# Editing a nanobody against a Fis family regulator

The starting design was a 116-residue nanobody whose three binding loops lay against a helical surface of a Fis family transcriptional regulator from Burkholderiaceae. All structures and binding effects described here were computed, and none was measured.

Target sequence, possibly a single domain of the protein: MNLQLAGAWLEREHVGFSDIQRFATQCRDGARSAGRESAALVLLGGRAAAFSERYEGVAVSTDVVDEFLADLRKETQVLLDASKSGDDSFLSALNAFATRIAPDLV

Starting nanobody: QVQLVESGGGLVRTGGSLRLSCAASGSTKYLSGMKWYRQAPGLQREWIATIGTSGLVRYASSVEGRFTGSRENEETVYLYLNNLEPEDTAVYYCEVLDYATGEKYWGQGTQVTVSS

Computed backbone of the complex, before any changes:
């Protein structure tokens, strides 16, 4: 998994709640060899894992899942676009994302 | 940079209806869902609805069943206020997060006044 593949993965048809845990696992595994993108994949994986763990064993509506996926797609696209714009842009995007999601990762 | 403009407020009688709109301009490619708040005089701002990027709407219990949110596009959302009561009198604000910067933006608000 790299950022481009993460973005493509999230754009697939019929991505649902059970797929969010798989996404988290693939991001975490991909981060081990993702070089410059490793921090982004750790953060995306952590974001997805936190959502999956929060609703594990709890009935969650498809609407809640679909809204989370819509947000995650936008967050991933920000990181991917910033990674293509240069190191300063990428660092800024990483820090903005990390700062916003940090409370949720506990 | 993002600017939000609320509109559609006004004076209505009890039982009346209004449509509020929130329009975003500027760097709108990476916006979050838009949230509606209201603030009555002397009170704290109260969250009342969130209109998600997918078009999903969530409501506070105080307005559920009377208010309806919808999304026109990435930059514009509506809040339909039905069966208005004097307790709904407030300035109504929208808020959005820019995922690219992590910064939140507010509009200047639109006044809703409900008379007996």

Residues are numbered sequentially along each chain, rather than by an antibody scheme.

In CDR1, Lys29 formed a salt bridge with target Asp81. Tyr30 hydrogen-bonded to the same aspartate and rested on target Gln77 and Val78, while Leu31 made a backbone hydrogen bond to target Lys74. In CDR2, Thr53 and Ser54 hydrogen-bonded to target Glu67, Thr53 also touched target Lys74, and Leu56 lay against target Asp63.

In CDR3, Leu97 leaned on target Arg100, and Tyr99 sat among target Asp71, Lys74, Glu75 and Arg100, hydrogen-bonding to the aspartate. The nanobody's framework residue Glu74 added a salt bridge to target Lys74.

Each round edited the best nanobody so far, called the incumbent, and was judged against it.

## Round 1: Thr53→Ala

With Thr53→Ala in CDR2, predicted binding was essentially unchanged. Alanine kept the backbone hydrogen bond to target Glu67 but gave up the side-chain bond to it and the packing against target Lys74. Threonine's side chain therefore seemed to contribute little. The starting design remained the incumbent.

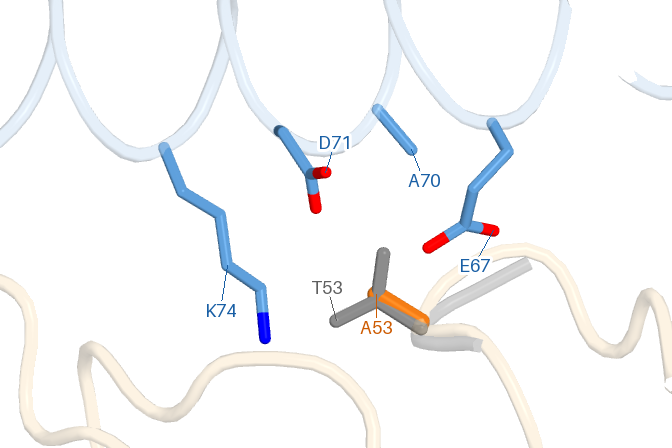
Thr53→Ala near target Glu67, Asp71 and Lys74, with the old side chain in gray, the new one in orange and target residues in blue. These views use one predicted model apiece and draw its polar contacts as dashes; the discussion ignores those that don't recur across predictions.

## Round 2: Gly52→Lys

Gly52→Lys, also in CDR2, was predicted to bind more weakly and was dropped. The glycine had only grazed target Glu67, and the variant could not be placed reliably on the target. A lysine might seem a natural partner for glutamate, but there may have been no room for a long side chain here.

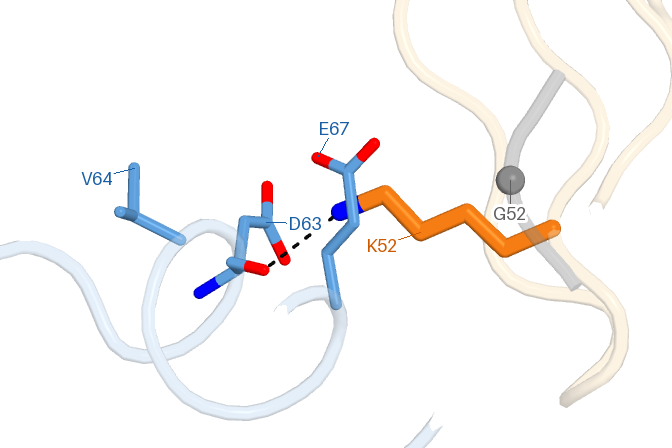
Gly52→Lys beside target Asp63, Val64 and Glu67.

## Round 3: Tyr30→Gly

The CDR1 edit Tyr30→Gly came out behind in the prediction and was not kept. Glycine removed both the ring that covered target Gln77 and Val78 and the hydroxyl that reached target Asp81, and no dependable pose emerged. This edit alone could not show which part mattered.

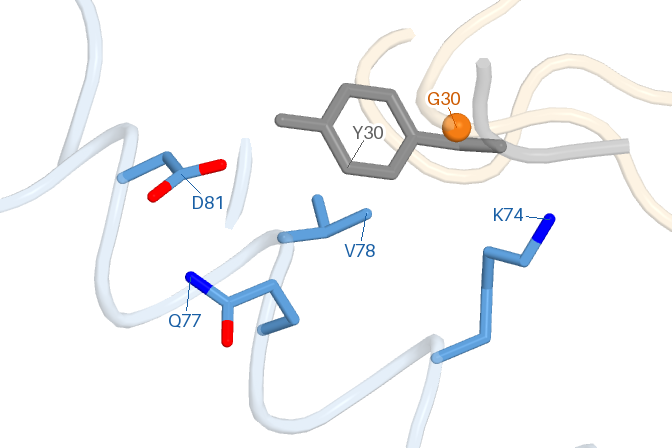
Tyr30→Gly with target Gln77, Val78 and Asp81.

## Round 4: Tyr30→Asn/Thr53→Arg

Tyr30→Asn/Thr53→Arg was far less likely to bind, by the model, and the incumbent stood. The variant had no well-defined position on the target. Asparagine offers little nonpolar surface to cover target Val78, and arginine put a long, positive side chain where threonine had touched target Lys74. Either edit, or both, could have been responsible.

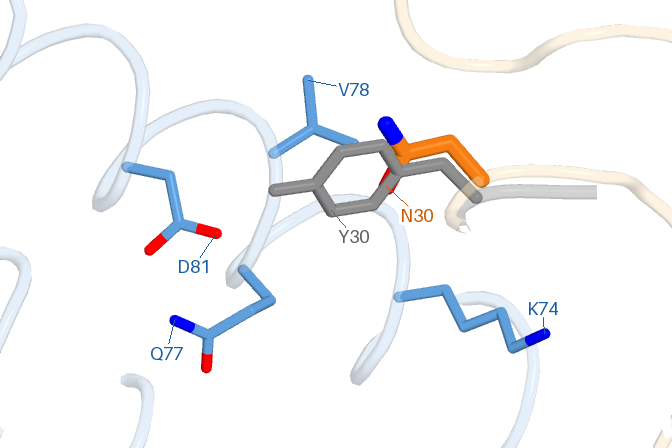
Tyr30→Asn, laid onto the earlier design's pose, near target Gln77, Val78 and Asp81.

## Round 5: Gly52→Leu/Thr53→Asn

The neighboring CDR2 edits Gly52→Leu/Thr53→Asn fell far behind in the prediction and were discarded. Both enlarged residues that lay against target Glu67, and the model no longer settled on a binding arrangement. Crowding would fit the earlier lysine result at position 52, though leucine's effect could not be separated from asparagine's.

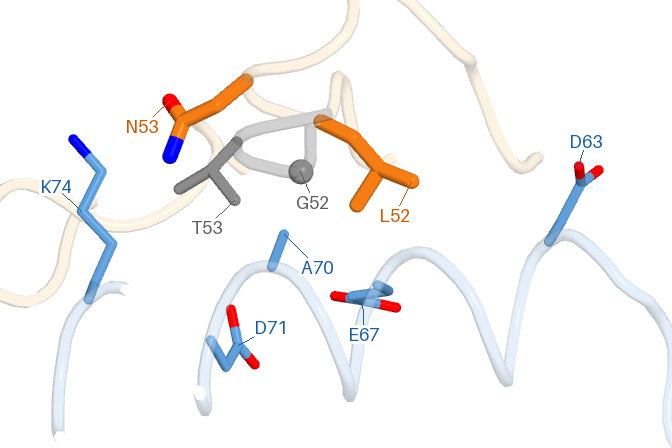
Gly52→Leu/Thr53→Asn among target Asp63, Glu67, Asp71 and Lys74.

## Round 6: Tyr30→Leu/Leu56→Val

Predicted binding was much weaker for Tyr30→Leu/Leu56→Val, so neither edit was kept. The docking became uncertain, although both new residues were hydrophobic. Leucine lacks the flat face that tyrosine had laid on target Gln77 and Val78, and the shorter valine in CDR2 may have struggled to reach target Asp63. Their separate costs remained unknown.

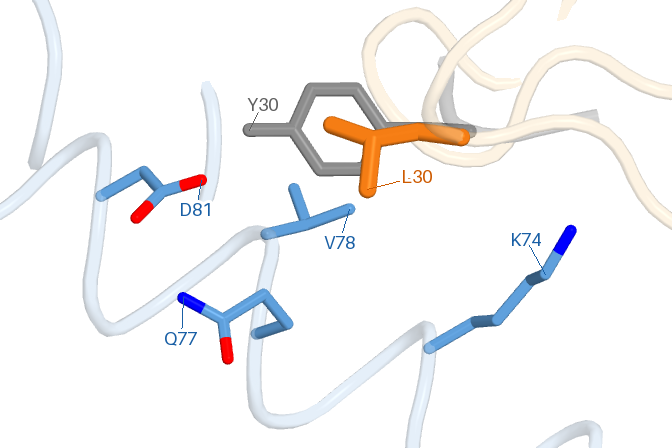
Tyr30→Leu against target Lys74, Gln77, Val78 and Asp81.

## Round 7: Tyr99→Glu

In CDR3, Tyr99→Glu made the nanobody far less likely to bind, by the model, and was rejected. Tyrosine had hydrogen-bonded to target Asp71 while packing against it and target Lys74, Glu75 and Arg100. The glutamate variant found no convincing pose. Although the site held positive charges, an acid there would also face Asp71 and Glu75, and would probably replace little of the ring's packing.

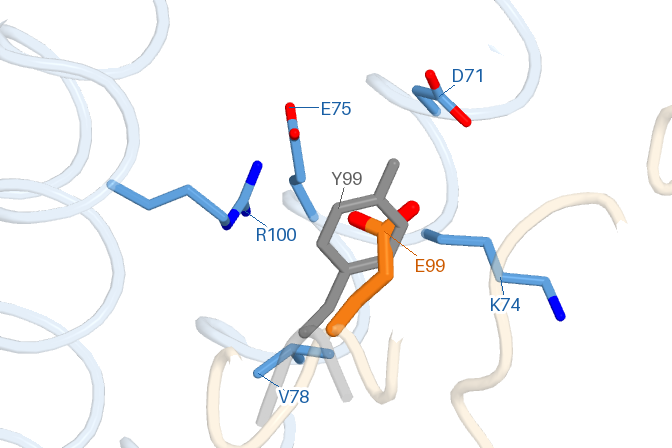
Tyr99→Glu among target Asp71, Lys74, Glu75 and Arg100.

## Round 8: Tyr99→Trp

Tyr99→Trp was predicted to bind much more weakly, leaving the incumbent in place. Tryptophan preserved aromatic character, yet its complex could not be modelled with confidence. Its larger ring system holds its hydrogen-bond donor in a different place, which suggested that the site by target Asp71 needed tyrosine's particular shape, its hydroxyl, or both.

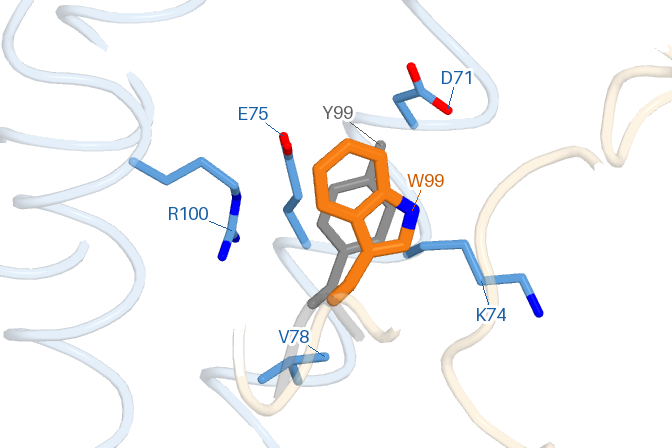
Tyr99→Trp surrounded by target Asp71, Lys74, Glu75 and Arg100.

## Round 9: Thr53→Tyr

Thr53→Tyr came out behind in the prediction and was set aside. Threonine had fitted between target Glu67 and Lys74, whereas tyrosine left the nanobody's placement unresolved. Since alanine had been tolerated, excess bulk was a likelier cause than the loss of threonine's own contacts.

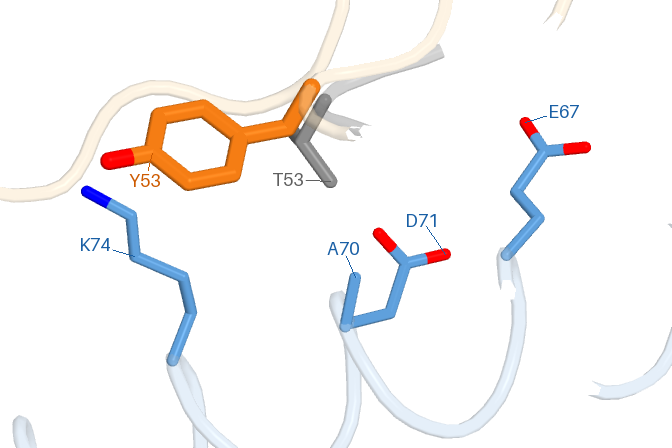
Thr53→Tyr near target Glu67, Ala70, Asp71 and Lys74.

## Round 10: Lys29→Trp/Tyr99→Glu

By the model, Lys29→Trp/Tyr99→Glu was far less likely to bind, and it was dropped. Tryptophan in CDR1 could not form lysine's salt bridge to target Asp81, glutamate again replaced the CDR3 ring, and no reliable complex appeared. Tyr99→Glu had been very costly alone, so this showed only that tryptophan did not rescue it.

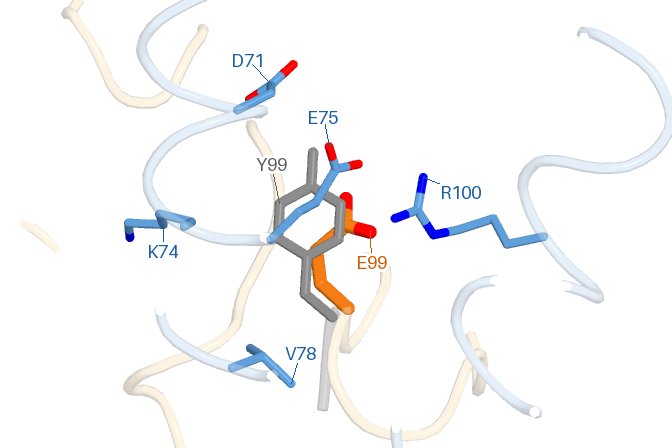
Tyr99→Glu, laid onto the earlier design's pose, with target Asp71, Lys74, Glu75 and Arg100.

## Round 11: Tyr30→Phe

Tyr30→Phe was predicted to bind much more tightly and became the incumbent. Without the hydroxyl, the hydrogen bond to target Asp81 disappeared, as did the salt bridge from nanobody Lys29 to that residue. The ring stayed on target Gln77 and Val78 and now also packed against target Lys74.

Exposed polar contacts compete with water and can be worth little. Giving them up may have let the ring settle better on the valine and the nonpolar stems of its neighbors. Read with the glycine result, this pointed to the ring as the valuable part.

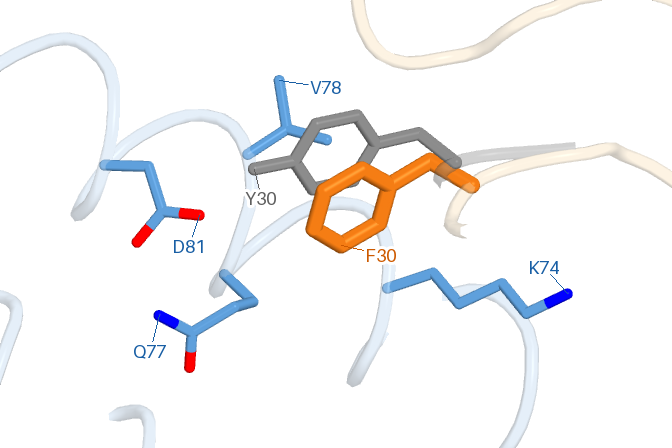
Tyr30→Phe with target Lys74, Gln77, Val78 and Asp81.

## Round 12: Tyr99→Leu/Ala100→Val

Applied to the Phe30 incumbent, the CDR3 pair Tyr99→Leu/Ala100→Val came out far behind in the prediction and was not adopted. Leucine could not reproduce tyrosine's hydrogen bond to target Asp71, and valine added bulk where alanine had just brushed target Val78. The pose became indeterminate. Losing tyrosine was a plausible cause, but valine may have contributed.

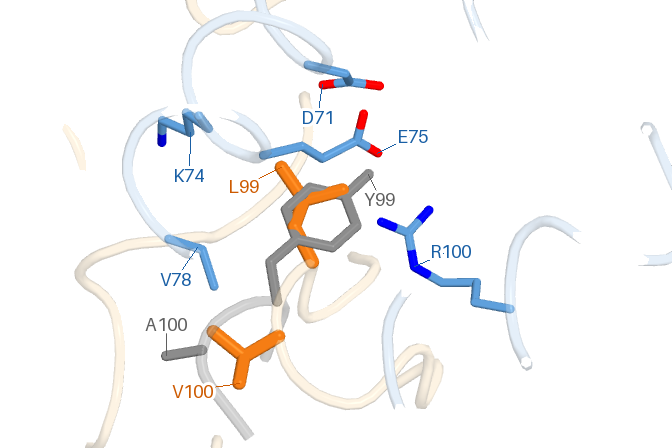
Tyr99→Leu/Ala100→Val near target Asp71, Glu75, Val78 and Arg100.

## Round 13: Gly102→Asn

With Gly102→Asn in CDR3, the nanobody was more likely to bind, by the model, and the edit was carried forward alongside Phe30. Glycine had scarcely reached target Ala96. Asparagine packed against target Ala96 and Arg100, hydrogen-bonding to the backbone of the first and also to the arginine. An amide can both donate and accept hydrogen bonds, which probably suited these partners.

Elsewhere, nanobody Lys29 regained its salt bridge to target Asp81 and nanobody Ala100 settled on target Val78, while Leu97 lost its packing on target Arg100.

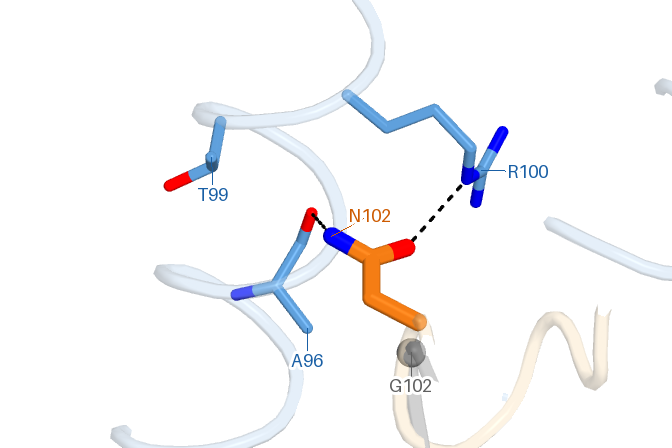
Gly102→Asn beside target Ala96, Thr99 and Arg100.

## Round 14: Arg58→Lys

The CDR2 edit Arg58→Lys came out level in the prediction, so the incumbent kept its arginine. That residue had made only glancing contact with target Glu67, and lysine made no lasting contact at all. Nanobody Thr53 picked up packing against target Ala70 and Lys74, without evident benefit. Position 58 appeared to be peripheral.

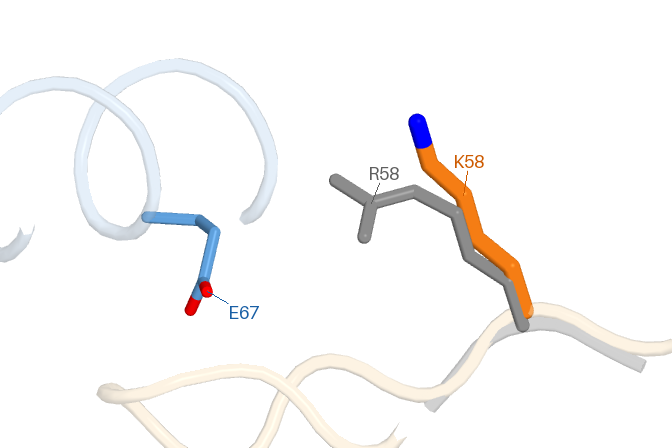
Arg58→Lys near target Glu67.

## Round 15: Asn102→Ile

Asn102→Ile was predicted to bind far more weakly, and asparagine stayed. Isoleucine's side chain could not hydrogen-bond to target Arg100 or the backbone of target Ala96, and the model lost confidence in the complex. This supported the idea that asparagine's advantage came from its polar amide or compact shape, since a branched hydrocarbon did not substitute for it.

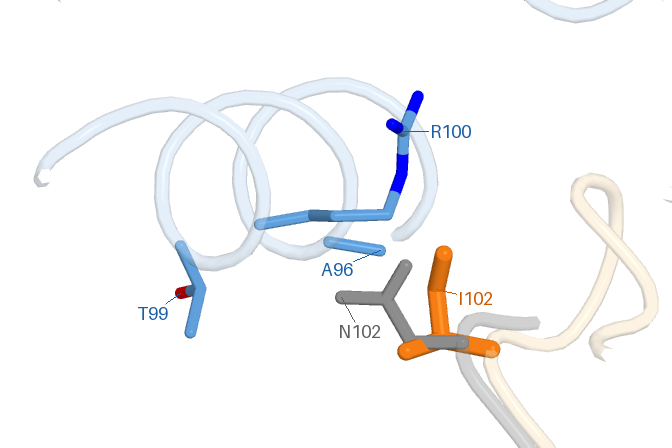
Asn102→Ile with target Ala96, Thr99 and Arg100.

## Round 16: Ser54→Phe/Asn102→Leu

Ser54→Phe/Asn102→Leu finished far behind in the prediction and was discarded. Phenylalanine removed the CDR2 hydroxyl that had bonded to target Glu67, while leucine removed the amide that had engaged target Ala96 and Arg100. No trustworthy pose remained. The outcome resembled that of isoleucine at position 102, so it said little about phenylalanine at 54.

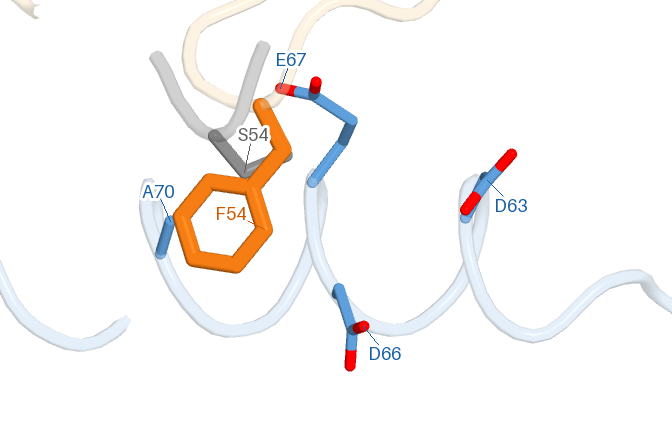
Ser54→Phe near target Asp63, Asp66, Glu67 and Ala70.

## Round 17: Leu31→Phe/Ser54→Arg

Leu31→Phe/Ser54→Arg was predicted to bind more tightly, and both edits joined Phe30 and Asn102 in the incumbent. In CDR1, Phe31 retained leucine's backbone hydrogen bond to target Lys74. Arg54 lost serine's side-chain hydrogen bond to target Glu67 but kept the backbone bond and packing, and extended onto target Ala70. Its positive charge may have suited this acidic stretch, although it formed no salt bridge.

Nanobody Leu56 gained a backbone hydrogen bond to target Glu67, and Leu97 returned to target Arg100. The salt bridges from nanobody Lys29 and Glu74 were lost, along with a hydrogen bond that Thr53 had by then made to target Asp71. Neither edit was tried alone, so the gain belonged to the pair.

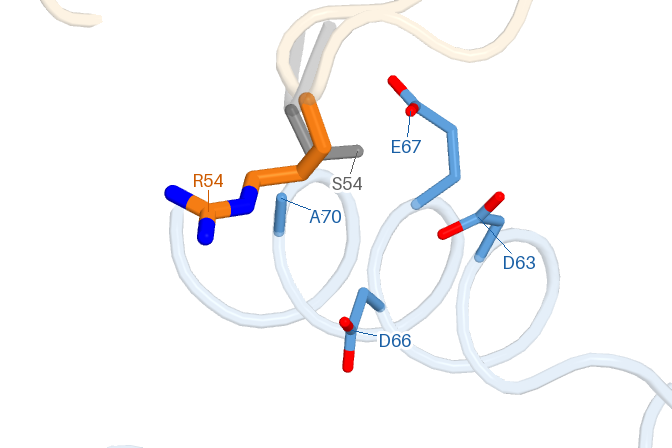
Ser54→Arg beside target Asp63, Asp66, Glu67 and Ala70.

## Round 18: Ser32→Arg/Tyr99→Arg

The model rated Ser32→Arg/Tyr99→Arg far less likely to bind, and the incumbent was retained. Ser32 in CDR1 had lain at the edge of contact with target Asp71, and Tyr99 had hydrogen-bonded to it. Arginines could in principle pair with that acid, but the variant had no credible placement. Crowding, repulsion from target Lys74 and Arg100, and loss of the ring were all possible causes.

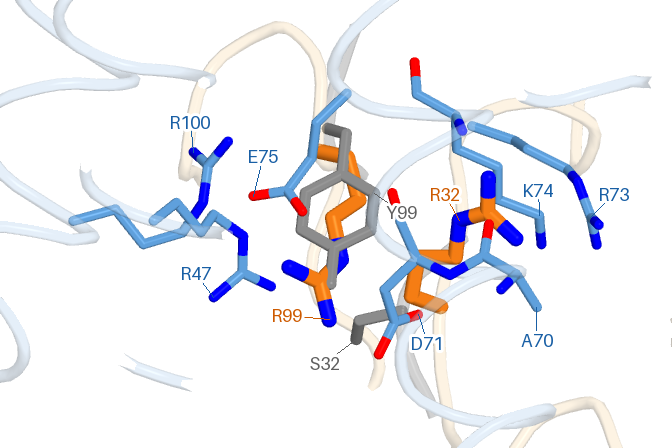
Ser32→Arg/Tyr99→Arg, laid onto the earlier design's pose, among target Asp71, Lys74, Glu75 and Arg100.

## Round 19: Phe31→Asp

Phe31→Asp came out far behind in the prediction and was not kept. Aspartate preserved the backbone hydrogen bond to target Lys74 and added a salt bridge to it. Nanobody Tyr99 gained packing on target Val78 and a backbone hydrogen bond to target Arg100, and Asn102 bonded to the backbone of target Ala96. However, Phe30 came away from target Lys74, and Leu56 from target Asp63.

These contacts did not readily explain so large a setback. A hydrophobic residue at 31 may have supported the loop's shape, or aspartate may have been costly to strip of water.

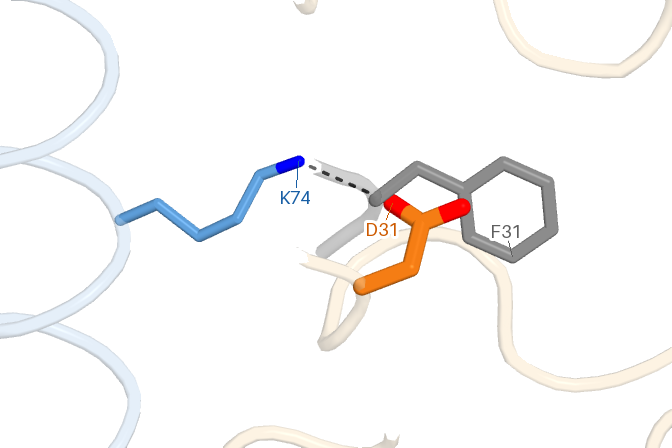
Phe31→Asp next to target Lys74.

## The final design

The best design overall was the incumbent from round 17, carrying Tyr30→Phe/Leu31→Phe/Ser54→Arg/Gly102→Asn. It was predicted to bind much more tightly than the starting nanobody, and its interface was modelled with confidence.

Final nanobody: QVQLVESGGGLVRTGGSLRLSCAASGSTKFFSGMKWYRQAPGLQREWIATIGTRGLVRYASSVEGRFTGSRENEETVYLYLNNLEPEDTAVYYCEVLDYATNEKYWGQGTQVTVSS

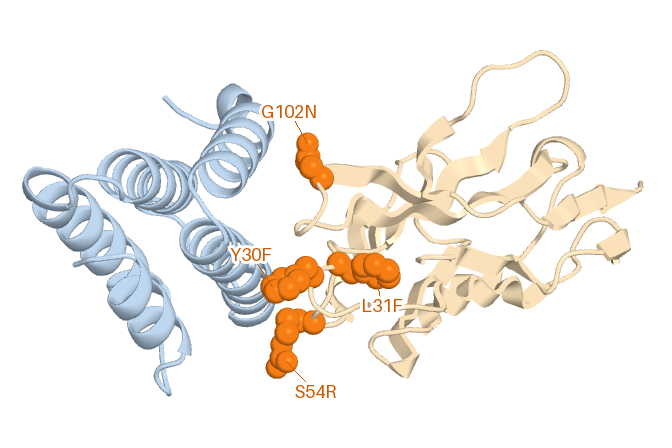
The whole final complex, with the target in pale blue, the nanobody in pale orange and the side chains that differ from the start as orange spheres.

## What this target wants from a binder

The predictions favored aromatic rings at two nanobody positions. At 30, phenylalanine lay across target Lys74, Gln77 and Val78 and did much better than tyrosine. At 99, tyrosine packed among target Asp71, Lys74, Glu75 and Arg100 and hydrogen-bonded to Asp71, and every variant that replaced it fell far behind. Position 102 favored a small polar amide facing target Ala96 and Arg100, with Leu97 also resting on that arginine.

Around target Glu67, the favored design relied on backbone hydrogen bonds from nanobody positions 53, 54 and 56, with Leu56 covering target Asp63, Val64 and Glu67. Glycine at 52 and a small residue at 53, threonine or alanine, appeared to suit this close approach. Arginine at 54 and phenylalanine at 31 were favored as a pair.

The predictions argued against bulk at 52 or 53, a branched hydrophobic residue at 102, and an acid at 31 or 99. They also gave little reason to chase salt bridges on this charged surface: the best design had shed those it started with, and a variant that gained one with target Lys74 was predicted to bind far more weakly.